User: How does an antibody grip a site made largely of glycine-rich loops, where bare backbone lies among charged and hydrophobic side chains? The target is acylphosphatase from Corallincola.

Target: MREARLCLVEGCVQGVGFRYYTQQEALKRGLSGYAKNLVDGRVELLIEGELSAISAMLVWLETGPRTATVESLKIDQVPCANVSEFRTL

Starting Fv: VH: QVQLVQSGAEVKKPGASVKVSCKASGYNITYYATNWMRQAPGQGLEWMGWIFALGSDITYADKFQGRVTFTLDTSISTAYMELSRLRSDDTAVYYCARMAESEKYKGPLIDIWGQGTLVTVSS VL: DVVMTQSPLSLPVTLGQPASISCRSSQSLLHSDGNNYLHWYLQKPGQSPQLLIYLASNRFSGVPDRFSGSGSGTDFTLKISRVEAEDVGVYYCMQRTSKYYTFGQGTKLEIK

Computed backbone of the complex, before any changes:
């Protein structure tokens, strides 16, 4: 069953490759969505796909890529956007 | 050895633009953010922003938004900073600097700086 | 933005004596991982800045052990146990806990 999560990531997550490495990790797990830099320095993630893959991805996001520092991860369940790619925005 | 080598000093008139180059050697500029700072004579350091090839990640400090442009040419390992509509108070030494990578360091830390480029803006 | 305030701004020191530089931030620099994201740089006369201390208390490679950093949250200190002639220059604290890097005003250390 296809599900979606909208995540807000706080920390040192811009200019550190976070969106790129998050995209690579999502693609490995068969997830779609996006990673978007927000003006306030946060990153907004949409993660869409199978629940088991989403759950594993959320665990990975607690620390993120080595170059980034994730301080906070806020997760909301949202309706599927039915996207087929994982884009960096 | 890792280093950043910047273009030479420039003298400009008010209203002109300047483009400073920053050539990286000893590492792949694609995988590291390049930061830009400046230092007016007798003053402290001021961060101007960064550019990072991965994810096309470019950020300008608010003060410089609309006047500064960062570009990369990864084929020649060179970053560029262009500042337009120069004023006399833009007279400063401009630095490029690399975000660190190491198993010892965590998060975005600046470890290697270019030698600086003096830009003088005078009437 | 996070404001970084250094004190003193000018620090004349007798050769061989200790020196202490304070840095205060307008917001806590303590991250959830337990690290304080505060770093110290030295800019020697005519040179570009060089990293001395990272994450508040860790000496960068090649930095002599007479340099030490301490503090947590909003108050940080750089100490030099015995000042040498080569320590002359301007010391900056710097932070990036989110989007922007910000520097203190600098502390100019001189031998009197």
């Amino acid at each position: 069953m296809r599900e979606a999560r909208l995540c807000l990531v706080e920390g040192c997550v811009q200019g550190v490759g976070f969106r790129y490495y998050t995209q690579q990790e999502a693609l490995k797990r068969g997830l779609s969505g996006y990673a978007k830099n927000l003006v306030d320095g946060r990153v907004e993630l949409l993660i869409e796909g199978e629940l088991s893959a989403i759950s594993a991805m959320l665990v990975w996001l607690e620390t993120g890529p080595r170059t980034a520092t994730v301080e906070s991860l806020k997760i909301d369940q949202v309706p599927c956007a039915n996207v087929s790619e994982f884009r960096t925005l | 050895q890792v280093q950043l080598v910047q273009s030479g000093a420039e003298v400009k008139k008010p209203g002109a633009s300047v483009k400073v180059s920053c050539k990286a050697s000893g590492y792949n500029i694609t995988y590291y953010a390049t930061n830009w700072m400046r230092q007016a004579p007798g003053q402290g350091l001021e961060w101007m922003g960064w550019i990072f090839a991965l994810g096309s990640d470019i950020t300008y400090a608010d003060k410089f938004q609309g006047r500064v442009t960062f570009t990369l040419d990864t084929s020649i390992s060179t970053a560029y900073m262009e500042l337009s509509r120069l004023r006399s108070d833009d007279t400063a030494v401009y630095y490029c600097a690399r975000m660190a990578e190491s198993e010892k360091y965590k998060g975005p830390l600046i470890d290697i700086w270019g030698q600086g480029t003096l830009v003088t803006v005078s009437s | 933005d996070v404001v970084m305030t250094q004190s003193p701004l000018s620090l004349p020191v007798t050769l061989g004596q200790p020196a202490s530089i304070s840095c205060r931030s307008s917001q806590s620099l303590l991250h959830s991982d337990g690290n304080n994201y505060l770093h110290w740089y030295l800019q020697k006369p005519g040179q570009s800045p060089q990293l001395l201390i990272y994450l508040a208390s860790n000496r960068f490679s090649g930095v002599p052990d007479r340099f030490s950093g301490s503090g947590s949250g909003t108050d940080f200190t750089l100490k030099i146990s015995r000042v040498e002639a080569e320590d002359v220059g301007v010391y900056y604290c710097m932070q990036r806990t989110s989007k922007y890097y910000t520097f203190g005003q600098g502390t100019k250390l001189e031998i009197k």

Model: Backbone needs well-placed hydrogen-bond partners, while the side chains need complementary shape and charge. Every structure and outcome here comes from computation, with no experimental test behind it. H: and L: mark the antibody's heavy and light chains, target residues have no prefix, and numbering is sequential along each chain. The starting Fv is the initial working design.

User: What do H:p.Ala33Phe, H:p.Asp57Glu and H:p.Tyr105Ala do together?

Model: H:Ala33 grazes Gly15, and H:Tyr105 grazes Arg66. H:Asp57 forms a salt bridge with Arg19 and hydrogen bonds to Asn37 and the Gly15 backbone. The mutant is predicted to bind far more weakly. No reliable pose emerges, but larger side chains may crowd the loop around Gly15.

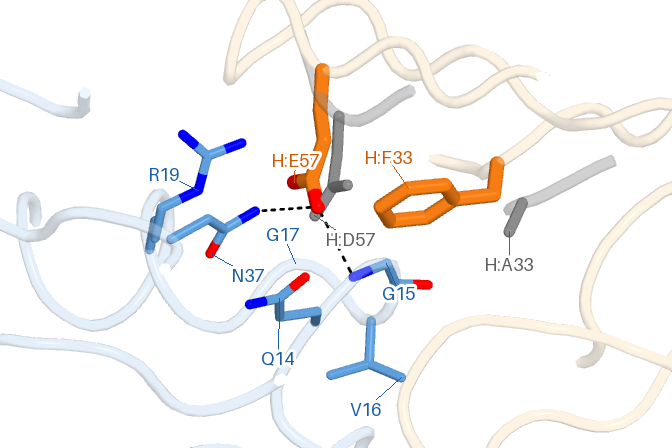
H:p.Asp57Glu and H:p.Ala33Phe near Gly15, Arg19 and Asn37, with old side chains gray, new ones orange and target residues blue. Dashes in these pictures mark polar contacts in a single prediction; only those that persist from model to model count as bonds in the text.

User: What about L:p.Ser32Tyr with L:p.Ser98Tyr?

Model: L:Ser32 in CDR-L1 hydrogen bonds to Glu71 through both backbone and side chain, while L:Ser98 in CDR-L3 brushes Gly11 and Cys12. This pair greatly underperforms in silico. Its placement is uncertain; the rings may not fit where the serines sit.

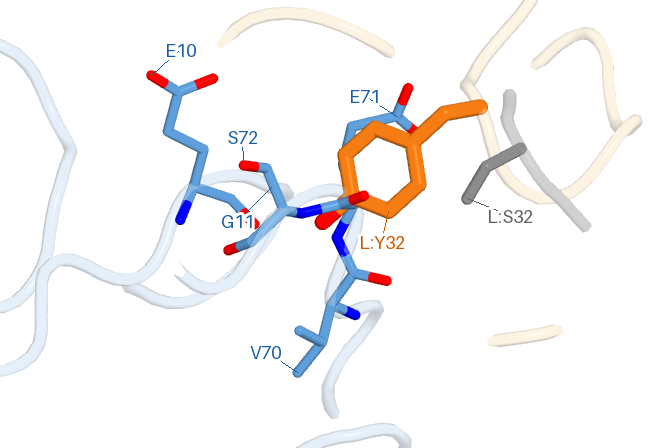
L:p.Ser32Tyr near Gly11 and Glu71, overlaid on the working design's pose.

User: And H:p.Glu103Pro alone?

Model: H:Glu103 in CDR-H3 hydrogen bonds to Arg66 through its backbone. Proline is predicted to impair binding severely. No dependable complex results, perhaps because proline restricts the backbone shapes this loop can adopt.

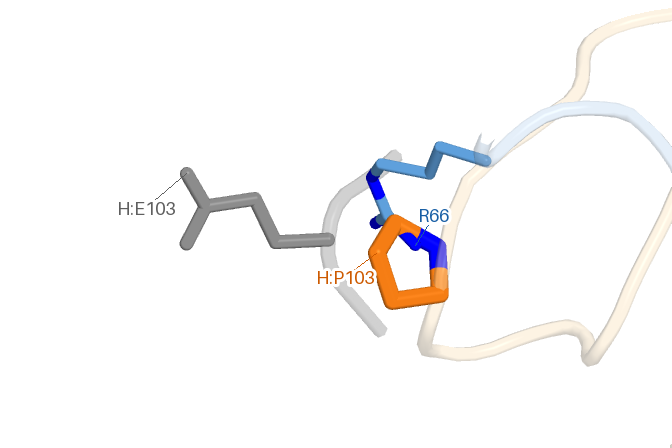
H:p.Glu103Pro beside Arg66, overlaid on the working design's pose.

User: How do L:p.Arg96Gln and L:p.Ser98Val fare?

Model: L:Arg96 hydrogen bonds to the Gln14 backbone, and L:Ser98 lightly contacts Gly11 and Cys12. The mutant is predicted to bind much worse. Its contacts are unresolved, but glutamine may lack arginine's reach, and valine has no hydroxyl to offer the target's backbone.

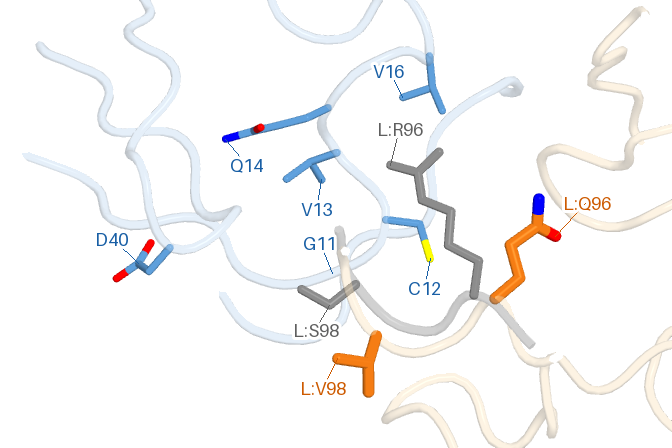
L:p.Ser98Val and L:p.Arg96Gln near Cys12 and Gln14, superimposed on the earlier pose.

User: What happens with H:p.Trp50Tyr and L:p.Ser32Gly?

Model: H:Trp50 in CDR-H2 lies against Gln14 and Gly15, and L:Ser32 bonds to Glu71. These substitutions are predicted to weaken binding. The mutant has no clear pose; a smaller ring may cover the loop less well, and glycine gives up the hydroxyl that meets Glu71.

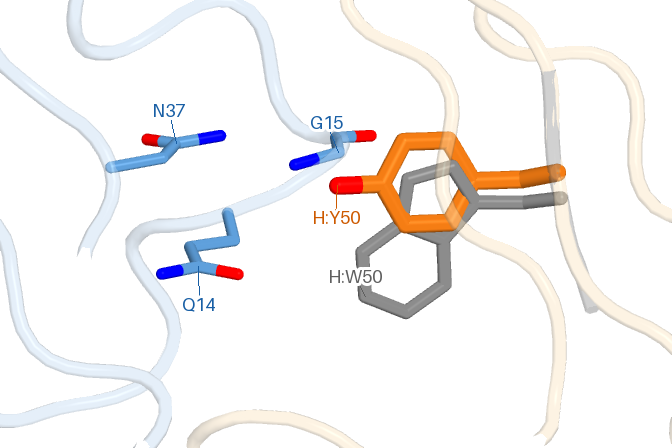
H:p.Trp50Tyr with Gln14, Gly15 and Asn37.

User: And H:p.Ala33Phe, H:p.Met99Gln and L:p.Tyr101Arg?

Model: H:Ala33 skims Gly15, H:Met99 rests on Val16, and L:Tyr101 has no persistent target contact. In silico, the combination underperforms by a wide margin. It cannot be placed reliably. Bulk near Gly15 is a possible cause, though no substitution is isolated.

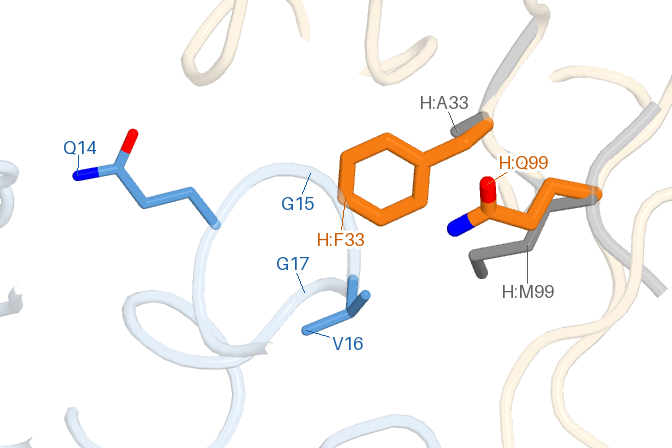
H:p.Ala33Phe and H:p.Met99Gln near Gly15 and Val16, superimposed on the earlier pose.

User: What of H:p.Leu54Phe with L:p.Tyr37Met?

Model: H:Leu54 nestles against the helical Tyr20 and Tyr21, while L:Tyr37 leans on Thr69 and hydrogen bonds to it. This mutant is predicted to bind much more weakly. Its geometry is uncertain, but methionine cannot replace the hydroxyl, and phenylalanine may fit the tyrosines poorly.

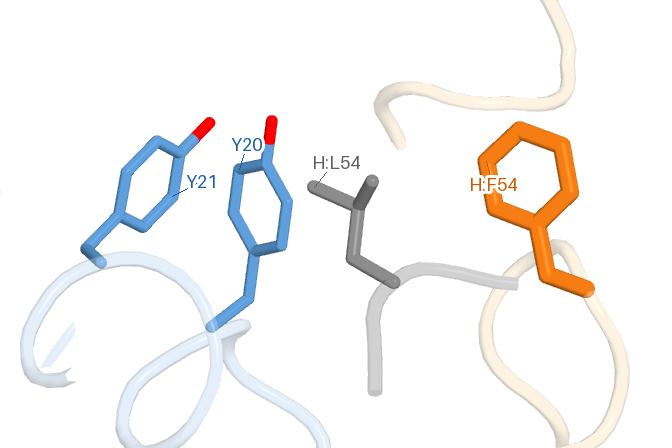
H:p.Leu54Phe beside Tyr20 and Tyr21, overlaid on the earlier pose.

User: How about H:p.Tyr31Glu, H:p.Asp57Glu and L:p.Ser98Thr?

Model: H:Tyr31 makes no lasting target contact, H:Asp57 links Gly15, Arg19 and Asn37, and L:Ser98 grazes Gly11 and Cys12. The set is predicted to impair binding greatly, leaving no trustworthy pose. Even one added carbon may disturb a closely fitted polar group.

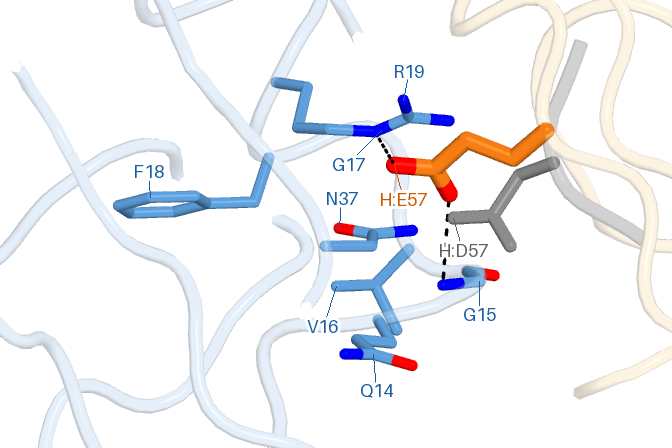
H:p.Asp57Glu among Gly15, Arg19 and Asn37.

User: What do H:p.Trp50Tyr and H:p.Pro108Leu give?

Model: H:Trp50 covers Gln14 and Gly15, and H:Pro108 sits against Cys12 and Val16. The mutant is predicted to bind worse. Its new contacts are unknown. Both mutants with H:Tyr50 underperform, which casts suspicion on the smaller ring without isolating it.

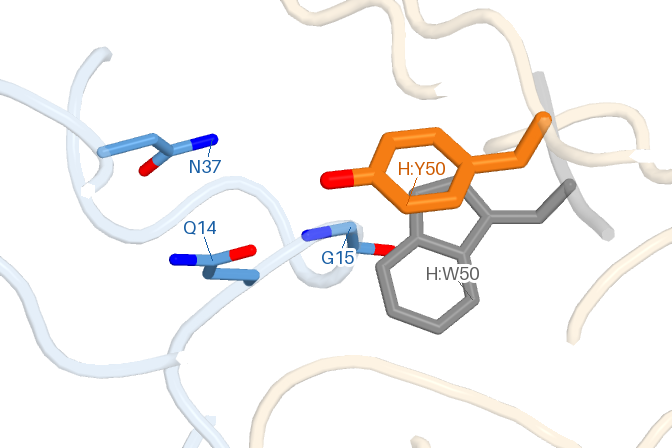
H:p.Trp50Tyr beside Gln14, Gly15 and Asn37.

User: And L:p.Arg96Ile, L:p.Thr97Ser and L:p.Ser98Thr?

Model: L:Arg96 bonds to the Gln14 backbone, while the other two just reach Gly11 and Cys12. Together they are predicted to weaken binding sharply. No convincing pose emerges. Isoleucine's side chain cannot donate a hydrogen bond, which may contribute.

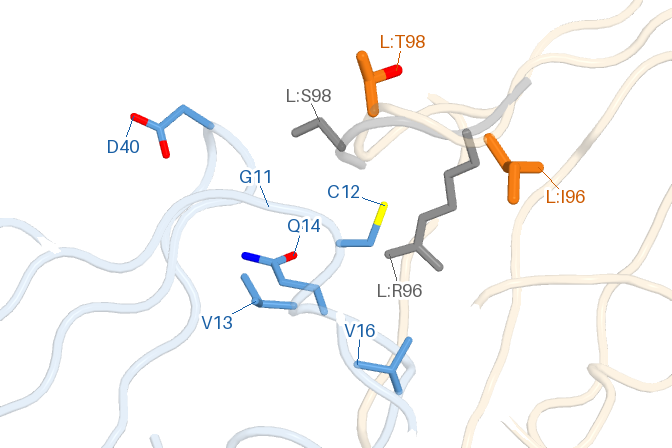
L:p.Ser98Thr and L:p.Arg96Ile near Cys12 and Gln14, overlaid on the earlier pose.

User: What does H:p.Asp57Asn do by itself?

Model: H:Asp57 pairs with Arg19 and bonds to Gly15 and Asn37. With asparagine, the antibody is predicted to bind far worse and has no settled placement. Size hardly changes, so the likely cause is losing the carboxylate's charge and an acceptor oxygen.

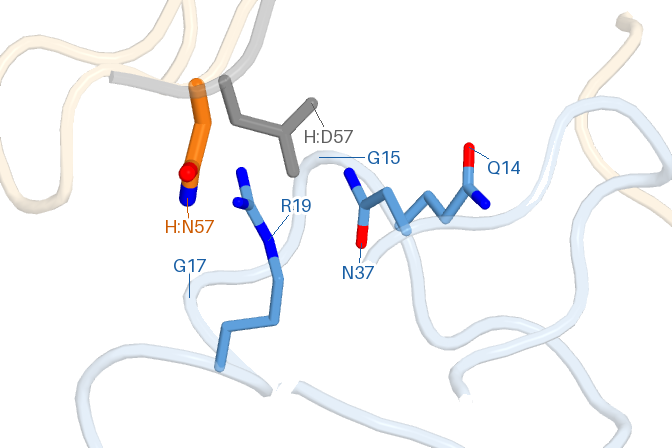
H:p.Asp57Asn near Gly15, Arg19 and Asn37, superimposed on the earlier pose.

User: What about H:p.Tyr31Glu with H:p.Ala33Phe?

Model: In CDR-H1, H:Tyr31 has no consistent target partner and H:Ala33 only brushes Gly15. The pair underperforms heavily in silico, without a reliable pose. Every mutant containing H:Phe33 fares poorly, suggesting limited room there, although each carries other substitutions.

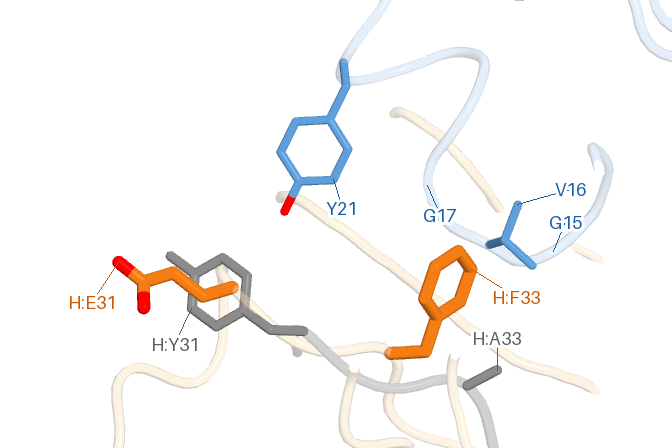
H:p.Ala33Phe and H:p.Tyr31Glu with Gly15, Val16 and Tyr21.

User: How do H:p.Glu103Asp, H:p.Tyr105Gln and H:p.Pro108Val fare?

Model: The H:Glu103 backbone bonds to Arg66, H:Tyr105 grazes that arginine, and H:Pro108 rests on Cys12 and Val16. This mutant is predicted to bind more tightly and becomes the working design. H:Asp103 only skims Arg66, H:Gln105 has no stable target contact, and H:Val108 meets Cys12. Packing of H:Met99 against Val16 and of L:His31 against Thr69 is lost. These contacts do not explain the gain.

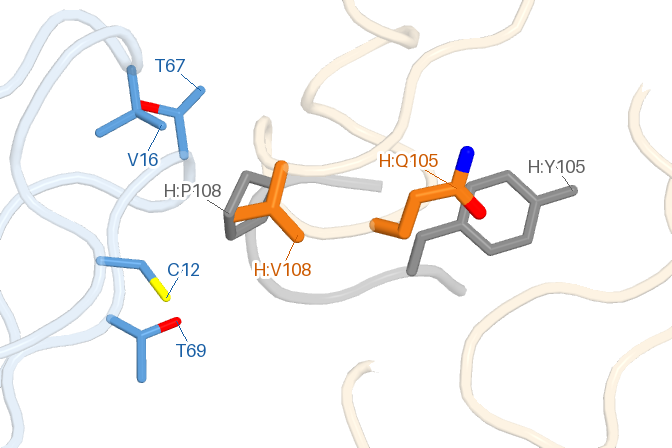
H:p.Pro108Val and H:p.Tyr105Gln with Cys12, Val16 and Thr67.

User: And L:p.Thr97Ser alone?

Model: L:Thr97 lightly contacts Gly11 and Cys12. Serine is predicted to improve binding and joins the working design. It touches the same residues just as lightly, but H:Met99 shifts from Thr67 back to Val16, and H:Asp103 settles against Arg66. Removing a methyl may let neighbouring loops seat better. The earlier mutant containing this serine probably suffers from its other substitutions.

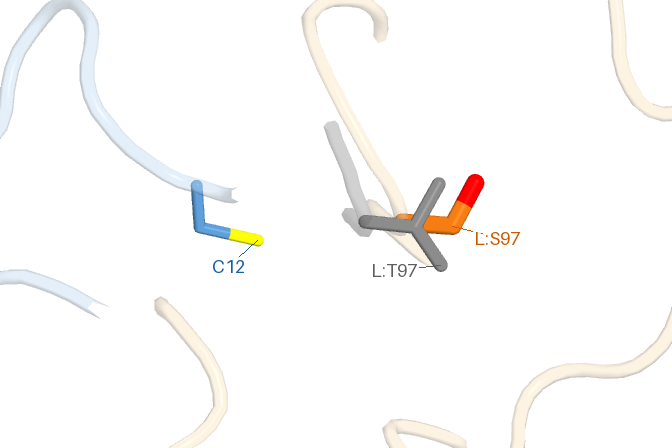
L:p.Thr97Ser beside Cys12.

User: What happens with H:p.Met99Gln and L:p.His31Tyr?

Model: H:Met99 lies on Val16, and L:His31 touches and hydrogen bonds to Glu71. The pair outperforms the working design in silico, and both are carried forward. H:Gln99 bonds to the Gly15 backbone, while L:Tyr31 spans Thr69 and Glu71 without histidine's hydrogen bond.

CDR-H3 also rearranges: H:Lys106 bonds to the Thr63 backbone, H:Gly107 pairs backbone to backbone with Arg66, and H:Val108 meets Thr67. H:Asp103 loses its packing and salt bridge with Arg66, and L:Tyr37 leaves Cys12. An amide plausibly suits the exposed glycine backbone, and a larger ring may cover more surface, but neither substitution can take the credit alone.

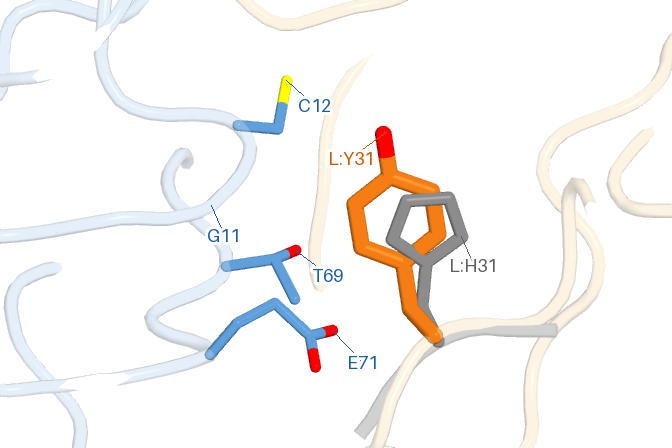
L:p.His31Tyr with Cys12, Thr69 and Glu71.

User: What of H:p.Gly107Ala, L:p.Asp33Ser and L:p.Ser98Asp?

Model: H:Gly107 has its backbone bond with Arg66, and L:Asp33 grazes Thr69. L:Ser98 now sits against Gly41 and bonds to the backbones of Gly11, Val13, Gln14 and Gly41. The mutant is predicted to bind far more weakly and is set aside. With no dependable pose, one inference is that aspartate's charge suits this backbone-lined niche poorly; alanine could also strain CDR-H3.

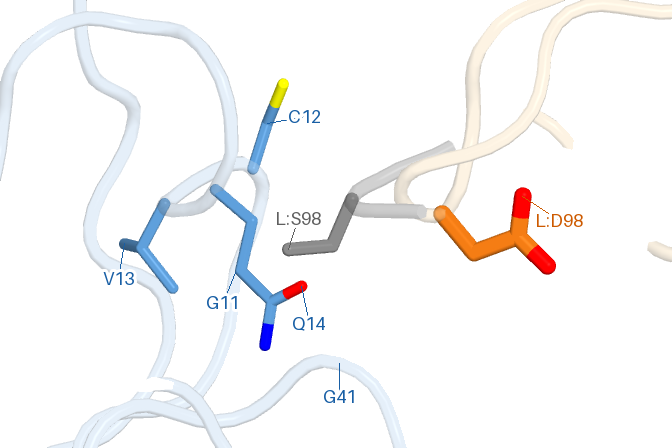
L:p.Ser98Asp near Gly11, Val13, Gln14 and Gly41, overlaid on the working design's pose.

User: What does H:p.Asp57Glu do on its own?

Model: H:Asp57 touches Gly15 and bonds to its backbone, while also engaging Arg19 and Asn37. Glutamate is predicted to impair binding severely, so aspartate stays. H:Glu57 keeps those interactions and adds contact with Gln14, yet L:Tyr31 loses its packing against Glu71, as does L:Lys99 against Val39 and Asp40. The longer side chain may preserve its local bonds by shifting the antibody, at the light chain's expense.

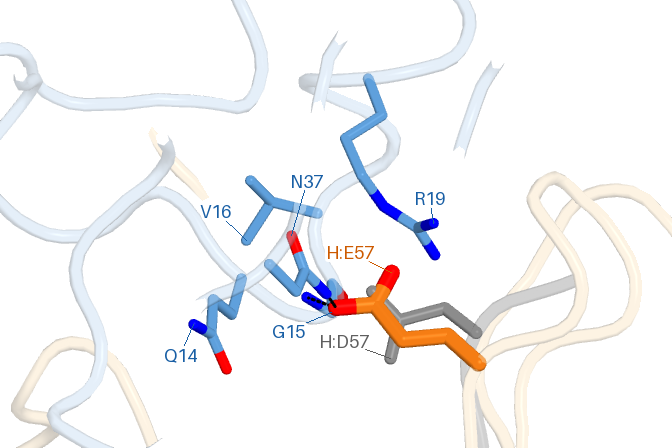
H:p.Asp57Glu with Gln14, Gly15, Arg19 and Asn37.

User: And L:p.Asp33Asn with L:p.Tyr101Arg?

Model: L:Asp33 brushes Thr69, and L:Tyr101 has no regular target contact. The mutant is predicted to bind much worse and is not kept. It has no clear pose, and such sparse original contacts do not explain the loss.

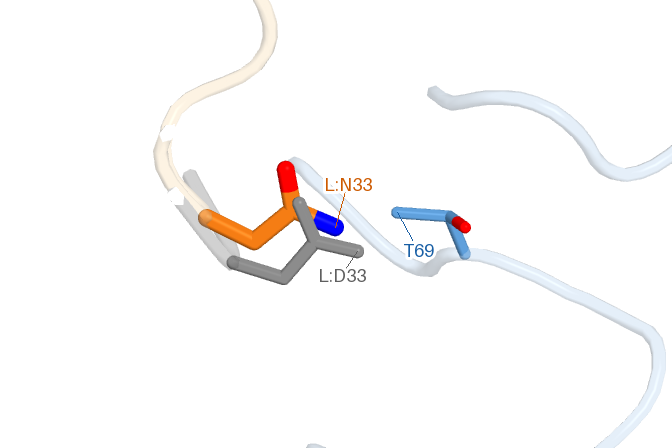
L:p.Asp33Asn beside Thr69.

User: Which design is best overall?

Model: It is the working design carrying H:p.Met99Gln, H:p.Glu103Asp, H:p.Tyr105Gln, H:p.Pro108Val, L:p.His31Tyr and L:p.Thr97Ser. It is predicted to bind far better than the starting Fv, with moderate confidence in the modelled interface.

Its sequence: VH: QVQLVQSGAEVKKPGASVKVSCKASGYNITYYATNWMRQAPGQGLEWMGWIFALGSDITYADKFQGRVTFTLDTSISTAYMELSRLRSDDTAVYYCARQAESDKQKGVLIDIWGQGTLVTVSS VL: DVVMTQSPLSLPVTLGQPASISCRSSQSLLYSDGNNYLHWYLQKPGQSPQLLIYLASNRFSGVPDRFSGSGSGTDFTLKISRVEAEDVGVYYCMQRSSKYYTFGQGTKLEIK

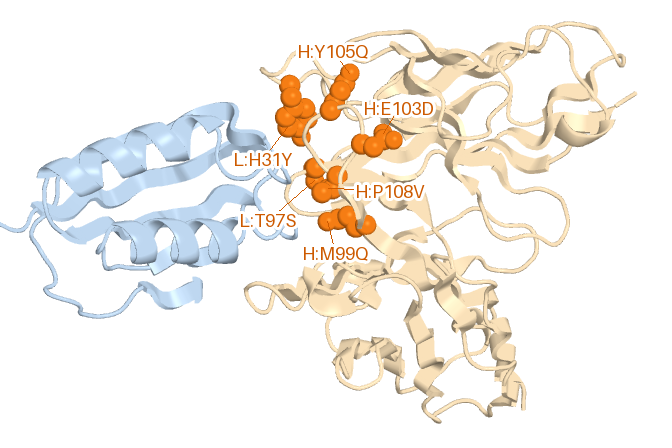
The whole final complex, with the target pale blue, the antibody pale orange and side chains that differ from the start as orange spheres.

User: What does this target want from a binder?

Model: The predictions favor closely fitted polar groups facing the target's loop backbone. The clearest case is H:Asp57, by Gly15, Arg19 and Asn37, where both charge and length appear to matter. H:Gln99 and L:Arg96 donate hydrogen bonds around Gln14 and Gly15, small L:Ser98 fits between that loop and Gly41, and L:Lys99 reaches the Val39 backbone.

Around these, the favored design lays aromatic H:Trp50 and H:Phe52 over Gln14 to Gly17, and aliphatic H:Leu54 against Tyr20 and Tyr21. L:Tyr31, L:Ser32 and L:Tyr37 supply a ring and hydroxyls for Thr69 and Glu71. H:Lys106 and H:Gly107 bond to backbone in the Arg66 loop, with compact H:Val108 against Val16 and Thr67.

The predictions argue directly against asparagine or glutamate in place of H:Asp57, and against H:Pro103. Less certainly, because the evidence comes from combined substitutions, they disfavor bulk at H:Ala33, larger or charged residues at L:Ser98, arginine in place of L:Tyr101, and replacing H:Trp50, L:Ser32 or L:Arg96.